Substitutions in a nanobody against a bacterial UPF0033 domain-containing protein

The target, a bacterial UPF0033 domain-containing protein: MSENSFNLDARRLLCPLPVIRTQDRIKELVAGDLLKVTCTDPGALVDIPSWCRIHGHEVISTDTVDRDIIIRILVK

The starting nanobody (VHH), our binder: QVQLVESGGGLVQAGDSLRLSCAASGRTDSIAAMGWFRQAPGKERERVASIMIAYDFPDYADSVKGRFTISRDNAKRTLYLQMNTLKPEDTAVYYCAAFAAGGKDYWGQGTQVTVSS

The predicted pose of the binder on its target:
Amino acid sequence: MSENSFNLDARRLLCPLPVIRTQDRIKELVAGDLLKVTCTDPGALVDIPSWCRIHGHEVISTDTVDRDIIIRILVK
Amino acid sequence: QVQLVESGGGLVQAGDSLRLSCAASGRTDSIAAMGWFRQAPGKERERVASIMIAYDFPDYADSVKGRFTISRDNAKRTLYLQMNTLKPEDTAVYYCAAFAAGGKDYWGQGTQVTVSS
């Protein structure tokens, strides 16, 4: 399985765009890859983890640094 | 805290249509996503269609794209699955699922859909 790490910059995008971009980006990845999503709309803290659960991906962590929200996803 | 009740399943012939309903009750205000899943005998449960509740953001499994449509009625707190051009391989128990903030999952009892040749 791959263990590569990737980034998605979704800052200054309003919901639902961060989760849409996350879905699109994950289509390019494989099981075992790590995706770090950076966003600024607090709605993404509901959208992205919920989307991950319905699609079977694992959210490893969520963090806030200044105004940035960082969501780390293990692609499965 | 959330109860989901599916209805609308049945026995139909290939090419027919069915509409499934999922009535949600209880504390539904924290639900972020809902979807339809199905499980055929001897197979793993698979996602059929899903929707993010706050948006019109549906997604479909490849095997049902163009044939199935997910929708909902906010006033009735009901999720629908319109299934057109049914095929025998669509035969399965169909489950409604809801995914709430805080990592809580809710599942209905399932409704049987059987498509004969």

The site on the target is mostly helical, with Val19, Ile20 and Gln23 in one stretch, Val46 through His55 in another, and Cys15 and Pro16 in a loop. Numbering is sequential along each chain and follows no antibody scheme.

At the start, the binder's framework residues Phe37 and Arg47 lie against target Ile54. CDR2 reaches across target Cys15, Pro16, Ile20, Gln23, Asp47 and Trp51, while CDR3 meets target Arg53 and Ile54. Every structure and every effect on binding described here is computed, and none is measured. Each trial modifies the best design so far, the incumbent, and is compared with it.

Trial 1. The CDR2 substitution p.Phe57Leu is expected to enhance affinity. Binder Phe57 rests against target Ile20, and leucine keeps that hydrophobic contact with a smaller side chain. Elsewhere, binder Arg47 gains a hydrogen bond to target His55. Leucine may fit the isoleucine more comfortably or let the neighbouring surfaces settle, though the contacts cannot distinguish the two. Leu57 is carried forward.

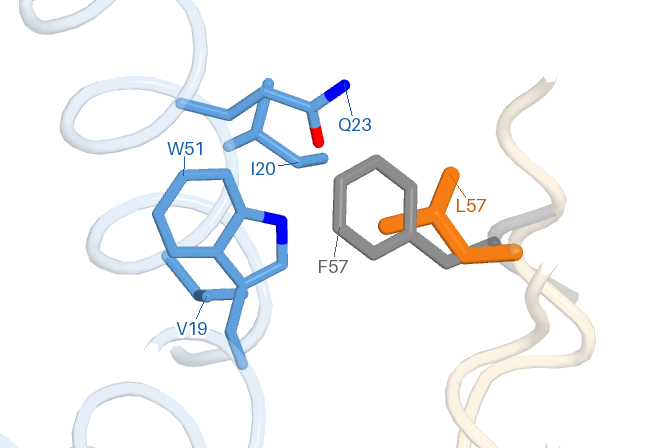
Binder p.Phe57Leu, old side chain in gray and new in orange, with target Val19, Ile20, Gln23 and Trp51 in blue. Throughout, dashed lines are the polar contacts of just the one model drawn; the description keeps to bonds found in a majority of the models.

Trial 2. Together, p.Tyr55Glu in CDR2 and p.Phe99Leu and p.Ala101Tyr in CDR3 are expected to reduce affinity sharply. The variant has no reliable placement on the target, so we can only read what is given up. Binder Tyr55 covers target Cys15 and Pro16 and hydrogen-bonds to target Asp47; glutamate would remove the ring and bring like charges together. Binder Phe99 loses the ring that lies against target Arg53 and Ile54, and Ala101, which grazes target Val46 and Arg53, becomes much larger. Any of these could be responsible, and none is kept.

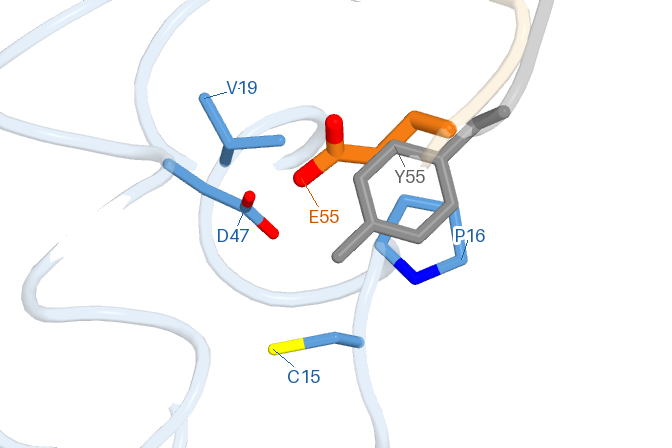
Binder p.Tyr55Glu, laid onto the earlier design's pose, with target Cys15, Pro16, Val19 and Asp47.

Trial 3. With p.Ser50Tyr in CDR2 and p.Gly103Ala and p.Asp105Asn in CDR3, a large reduction in affinity is expected. The binding geometry becomes uncertain. Binder Ser50 already touches target Ile54, so a tyrosine may find no room. Asparagine gives up the charge behind binder Asp105's salt bridge to target Arg53, and alanine adds a methyl where binder Gly103 skims the same arginine. Their effects cannot be separated, and the incumbent stands.

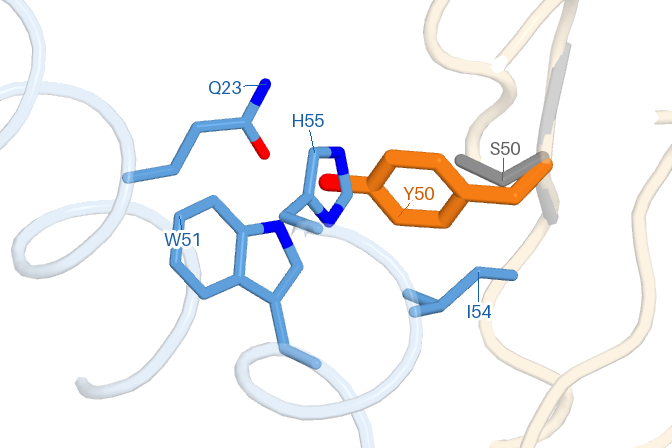
Binder p.Ser50Tyr, laid onto the earlier design's pose, with target Gln23, Trp51, Ile54 and His55.

Trial 4. On its own, p.Asp59Leu in CDR2 is expected to reduce affinity greatly. Binder Asp59 hydrogen-bonds to target Gln23, which a leucine side chain cannot do, and the variant has no dependable docked position. I infer that this polar contact helps hold CDR2 in register, although leucine's extra bulk could also matter. Asp59 stays.

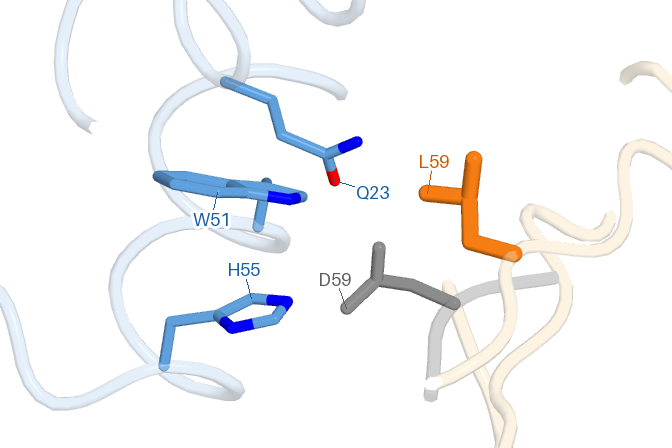
Binder p.Asp59Leu with target Gln23, Trp51 and His55.

Trial 5. Combining p.Ala32Trp in CDR1, p.Tyr55Asn in CDR2 and p.Phe99Trp in CDR3 gives a variant expected to have much lower affinity. Its orientation on the target is unresolved. Binder Ala32 only brushes target Val46 and Ser50, and Phe99 already meets target Arg53 and Ile54, so two tryptophans may crowd this helical face. Asparagine at binder position 55 could still hydrogen-bond, but lacks tyrosine's reach and its flat surface for target Pro16. The set is discarded without a single culprit.

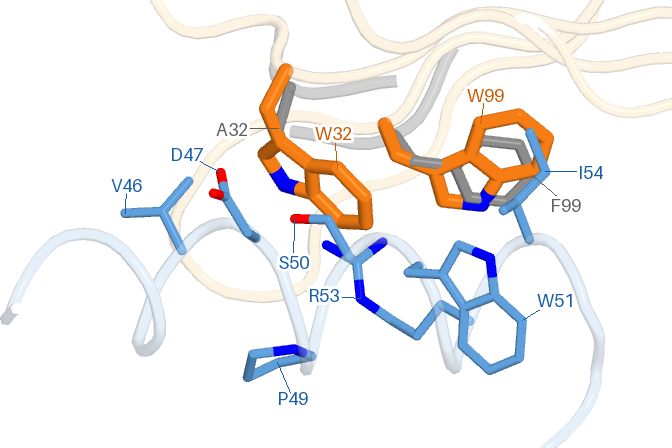
Binder p.Ala32Trp and p.Phe99Trp, laid onto the earlier design's pose, with target Val46, Asp47, Ser50, Arg53 and Ile54.

Trial 6. For p.Ala32Ile in CDR1, the expectation is a steep reduction in affinity. Isoleucine turns alanine's glancing approach to target Val46 and Ser50 into full contact, which would ordinarily look attractive, so the contacts do not explain the result. A larger, branched side chain might strain CDR1 or hold the rest of the binder off the surface. Ala32 is retained.

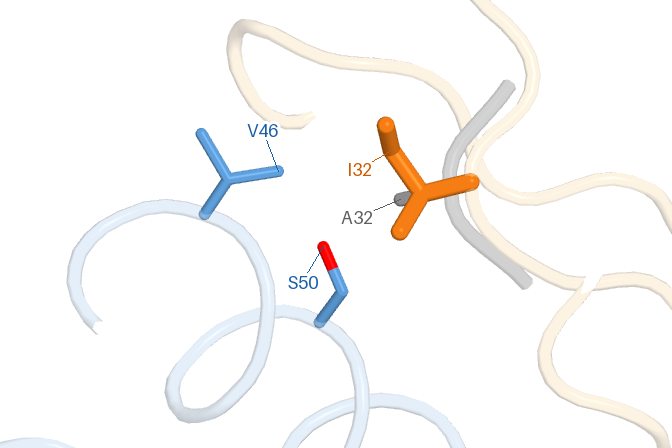
Binder p.Ala32Ile with target Val46 and Ser50.

Trial 7. Introducing p.Gly103Asn in CDR3 is expected to leave affinity essentially unchanged. Where glycine only skims target Arg53, asparagine lies against it and forms a hydrogen bond. That bond may merely repay the cost of stripping water from the amide and giving up glycine's backbone freedom. The incumbent keeps Gly103.

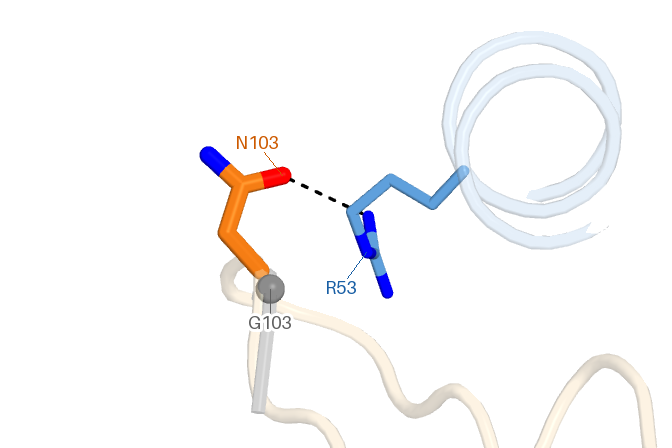
Binder p.Gly103Asn with target Arg53.

Trial 8. The combination of p.Met52Phe in CDR2 with p.Gly103Asn and p.Asp105Asn in CDR3 is expected to enhance affinity. Binder Phe52 preserves methionine's contacts with target Asp47 and Trp51 and adds target Ser50; a rigid ring plausibly suits a surface that includes a tryptophan. Binder Asn103 and Asn105 each lie against target Arg53 and hydrogen-bond to it, but the salt bridge is gone. Since Asn103 alone is neutral, Phe52 is an appealing explanation, though this trial does not isolate it. All three enter the incumbent.

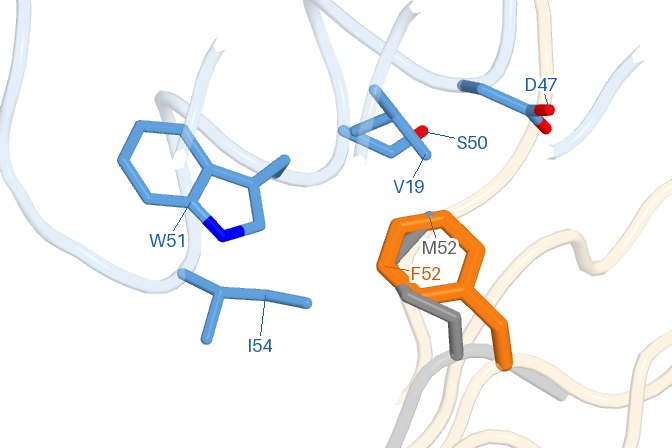
Binder p.Met52Phe with target Val19, Asp47, Ser50, Trp51 and Ile54.

Trial 9. When p.Ala32Ile in CDR1 joins p.Ser50Thr in CDR2 and p.Phe99Tyr in CDR3, affinity is expected to fall markedly. No trustworthy complex emerges. Binder Ile32, beside target Val46 and Ser50, is already unfavourable alone in trial 6 and may be enough to account for this. The other two add a methyl near target Ile54 and a hydroxyl near target Arg53 and Ile54, but neither can be judged separately. Nothing is carried forward.

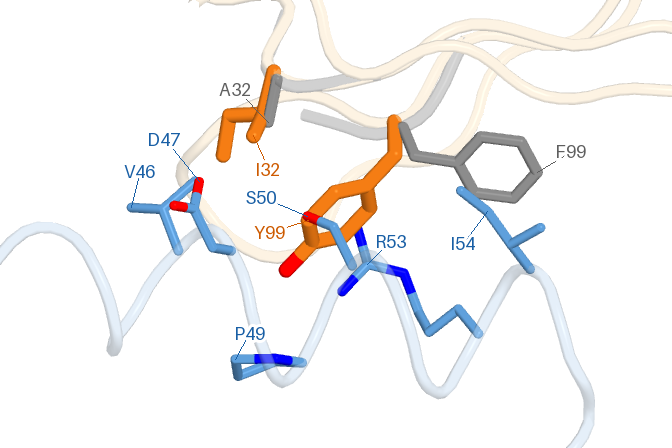
Binder p.Phe99Tyr and p.Ala32Ile, laid onto the earlier design's pose, with target Val46, Ser50, Arg53 and Ile54.

Trial 10. Reverting a CDR3 position with p.Asn105Asp is expected to enhance affinity. Aspartate stays against target Arg53 and replaces asparagine's neutral hydrogen bond with a salt bridge. The two side chains are nearly the same shape, so charge is the likely reason. This variant also differs from that of trial 7 only by binder Phe52, which supports crediting the phenylalanine with a gain of its own. Asp105 returns to the incumbent, alongside Leu57, Phe52 and Asn103.

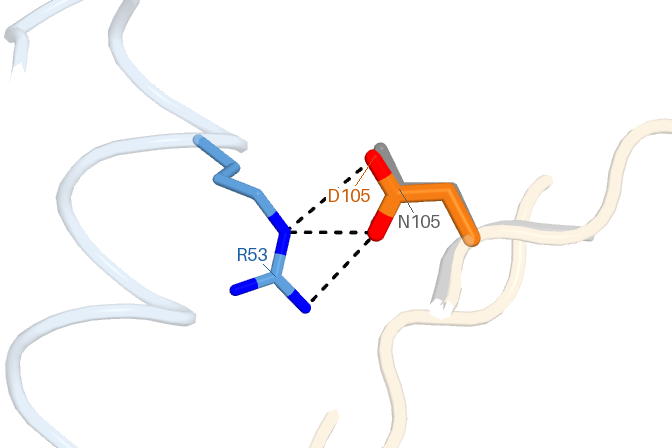
Binder p.Asn105Asp with target Arg53.

Trial 11. In CDR3, p.Ala101Phe is expected to reduce affinity. Binder Ala101 now sits against target Val46, and phenylalanine touches that same residue without finding another partner. The contacts give no clear cause, but the ring may be awkward to accommodate where a methyl suffices. Ala101 remains.

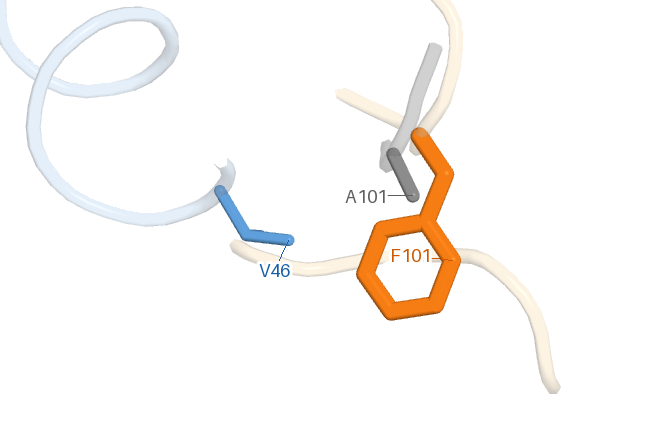
Binder p.Ala101Phe with target Val46.

Trial 12. The CDR3 charge reversal p.Asp105Lys is expected to reduce affinity severely. The salt bridge disappears, lysine scarcely reaches target Arg53, and binder Ala101 loses its contact with target Val46. Repulsion between the two positive side chains probably shifts the loop, spreading the damage beyond the substituted position. The incumbent is unchanged.

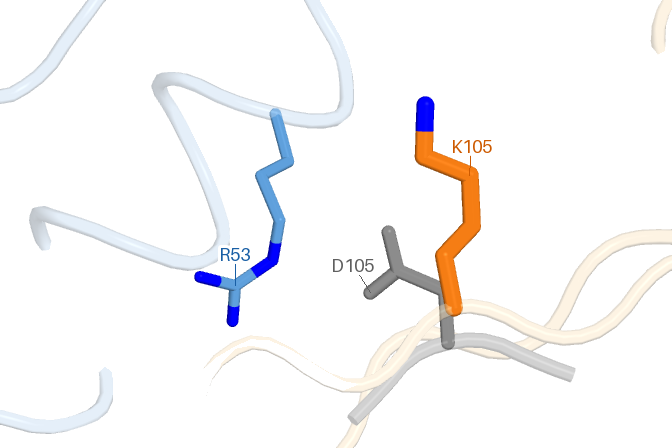
Binder p.Asp105Lys with target Arg53.

Trial 13. Affinity is expected to drop a long way with p.Ser50Arg in CDR2. The small binder serine touches target Ile54, whereas the arginine variant cannot be positioned with confidence. A long, charged side chain probably has neither space nor a suitable partner against this hydrophobic residue. Crowding would also fit the tyrosine and threonine variants, although both carry other substitutions. Ser50 is kept.

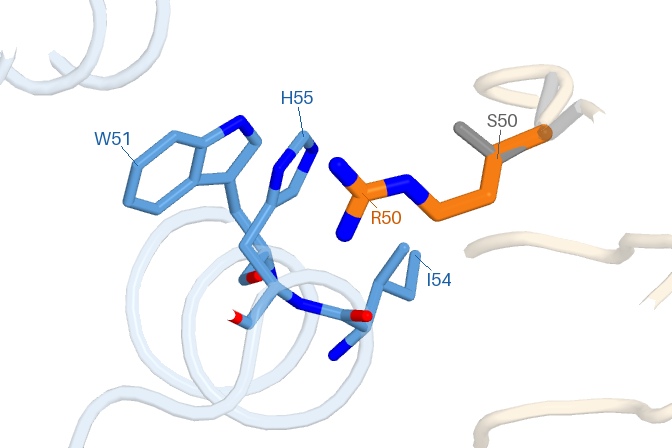
Binder p.Ser50Arg, laid onto the earlier design's pose, with target Trp51, Ile54 and His55.

Trial 14. With p.Asp105Glu in CDR3, reduced affinity is expected. Glutamate still forms the salt bridge to target Arg53, but loses aspartate's snug contact with it, and binder Asn103 no longer nestles against the arginine either. The extra methylene seems to loosen the arrangement, suggesting that length matters here as well as charge. Asp105 holds its place.

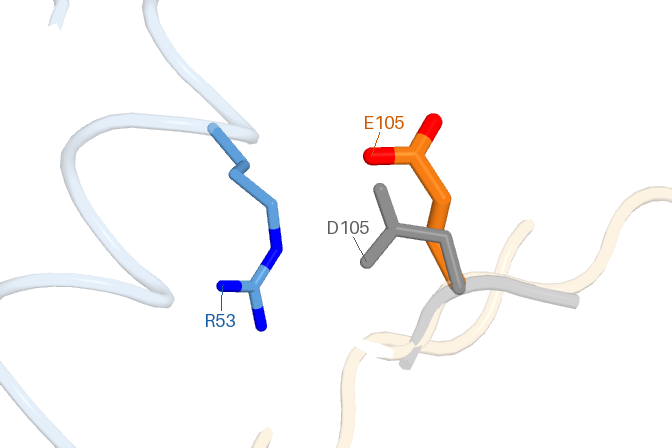
Binder p.Asp105Glu with target Arg53.

Trial 15. Applying p.Leu57Val in CDR2 with p.Phe99Tyr and p.Ala100Val in CDR3 is expected to reduce affinity substantially. The model offers no credible binding mode. Valine at binder position 57 may fall short of target Ile20, and tyrosine again brings a hydroxyl near target Arg53 and Ile54. Binder Ala100 hydrogen-bonds to target Arg53 through its backbone, which a branched valine could distort. These remain unseparated possibilities, and all three substitutions are dropped.

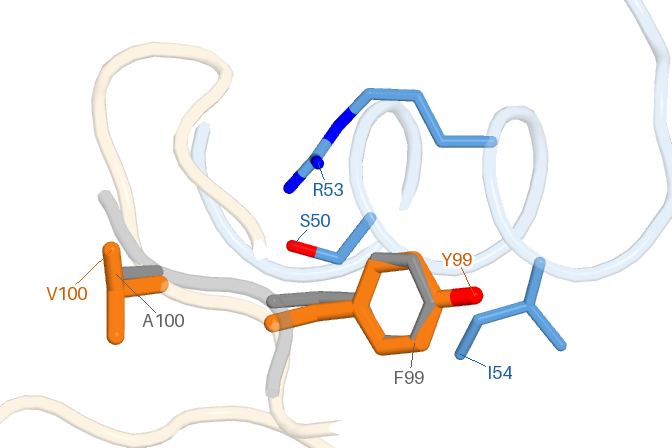
Binder p.Phe99Tyr and p.Ala100Val with target Ser50, Arg53 and Ile54.

Trial 16. The CDR3 set p.Phe99Gln, p.Lys104Glu and p.Asp105Gln is expected to bring a major reduction in affinity. Again the docking is uncertain. The glutamines remove both the ring against target Arg53 and Ile54 and the carboxylate of the salt bridge. Binder Lys104 makes only marginal contact with target Arg53, so a glutamate there may be poorly placed to compensate. No one substitution can be blamed, and the incumbent stands.

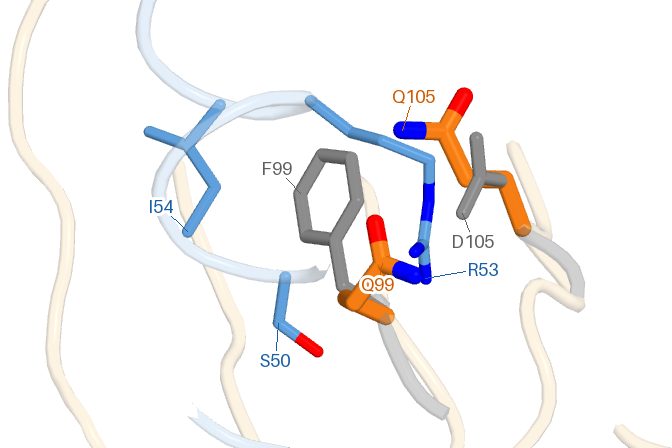
Binder p.Phe99Gln and p.Asp105Gln, laid onto the earlier design's pose, with target Ser50, Arg53 and Ile54.

The best design overall comes from trial 10: QVQLVESGGGLVQAGDSLRLSCAASGRTDSIAAMGWFRQAPGKERERVASIFIAYDLPDYADSVKGRFTISRDNAKRTLYLQMNTLKPEDTAVYYCAAFAAGNKDYWGQGTQVTVSS

It differs from the start by p.Met52Phe, p.Phe57Leu and p.Gly103Asn. Its interface is modelled with confidence, and its expected affinity is much higher than that of the starting nanobody.

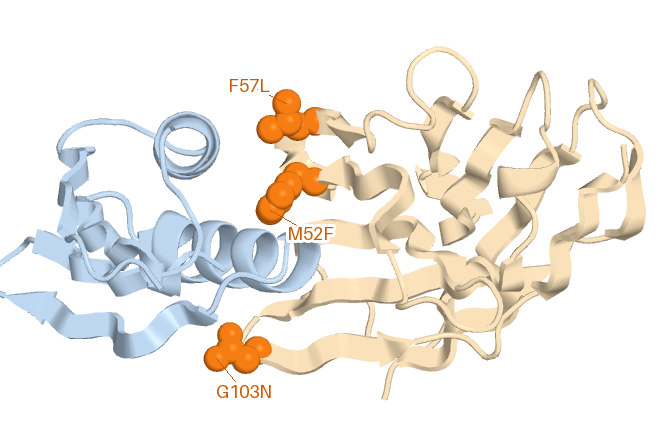
The whole final complex, with the target in pale blue, the binder in pale orange and side chains that differ from the start as orange spheres.

For this target, the predictions favor a close fit around its Arg53 and Ile54. Target Arg53 is best met by a short acid at binder position 105, with aspartate preferred to asparagine, glutamate and especially lysine. It also takes hydrogen bonds from the backbone of binder Ala100 and from binder Asn103, which seems optional. Target Ile54 is enclosed by binder Phe37, Arg47, Phe99 and a small Ser50.

Along CDR2, the predictions favor phenylalanine at 52 against target Asp47, Ser50 and Trp51, leucine at 57 against target Ile20, and aspartate at 59 to hydrogen-bond with target Gln23. Binder Tyr55, which spans target Cys15, Pro16 and Asp47, and binder Phe99 are sensible to preserve, although each is only ever replaced alongside other residues. The changes to avoid are added bulk at binder positions 32, 50 and 101, a hydrophobic replacement at 59 and a positive charge at 105.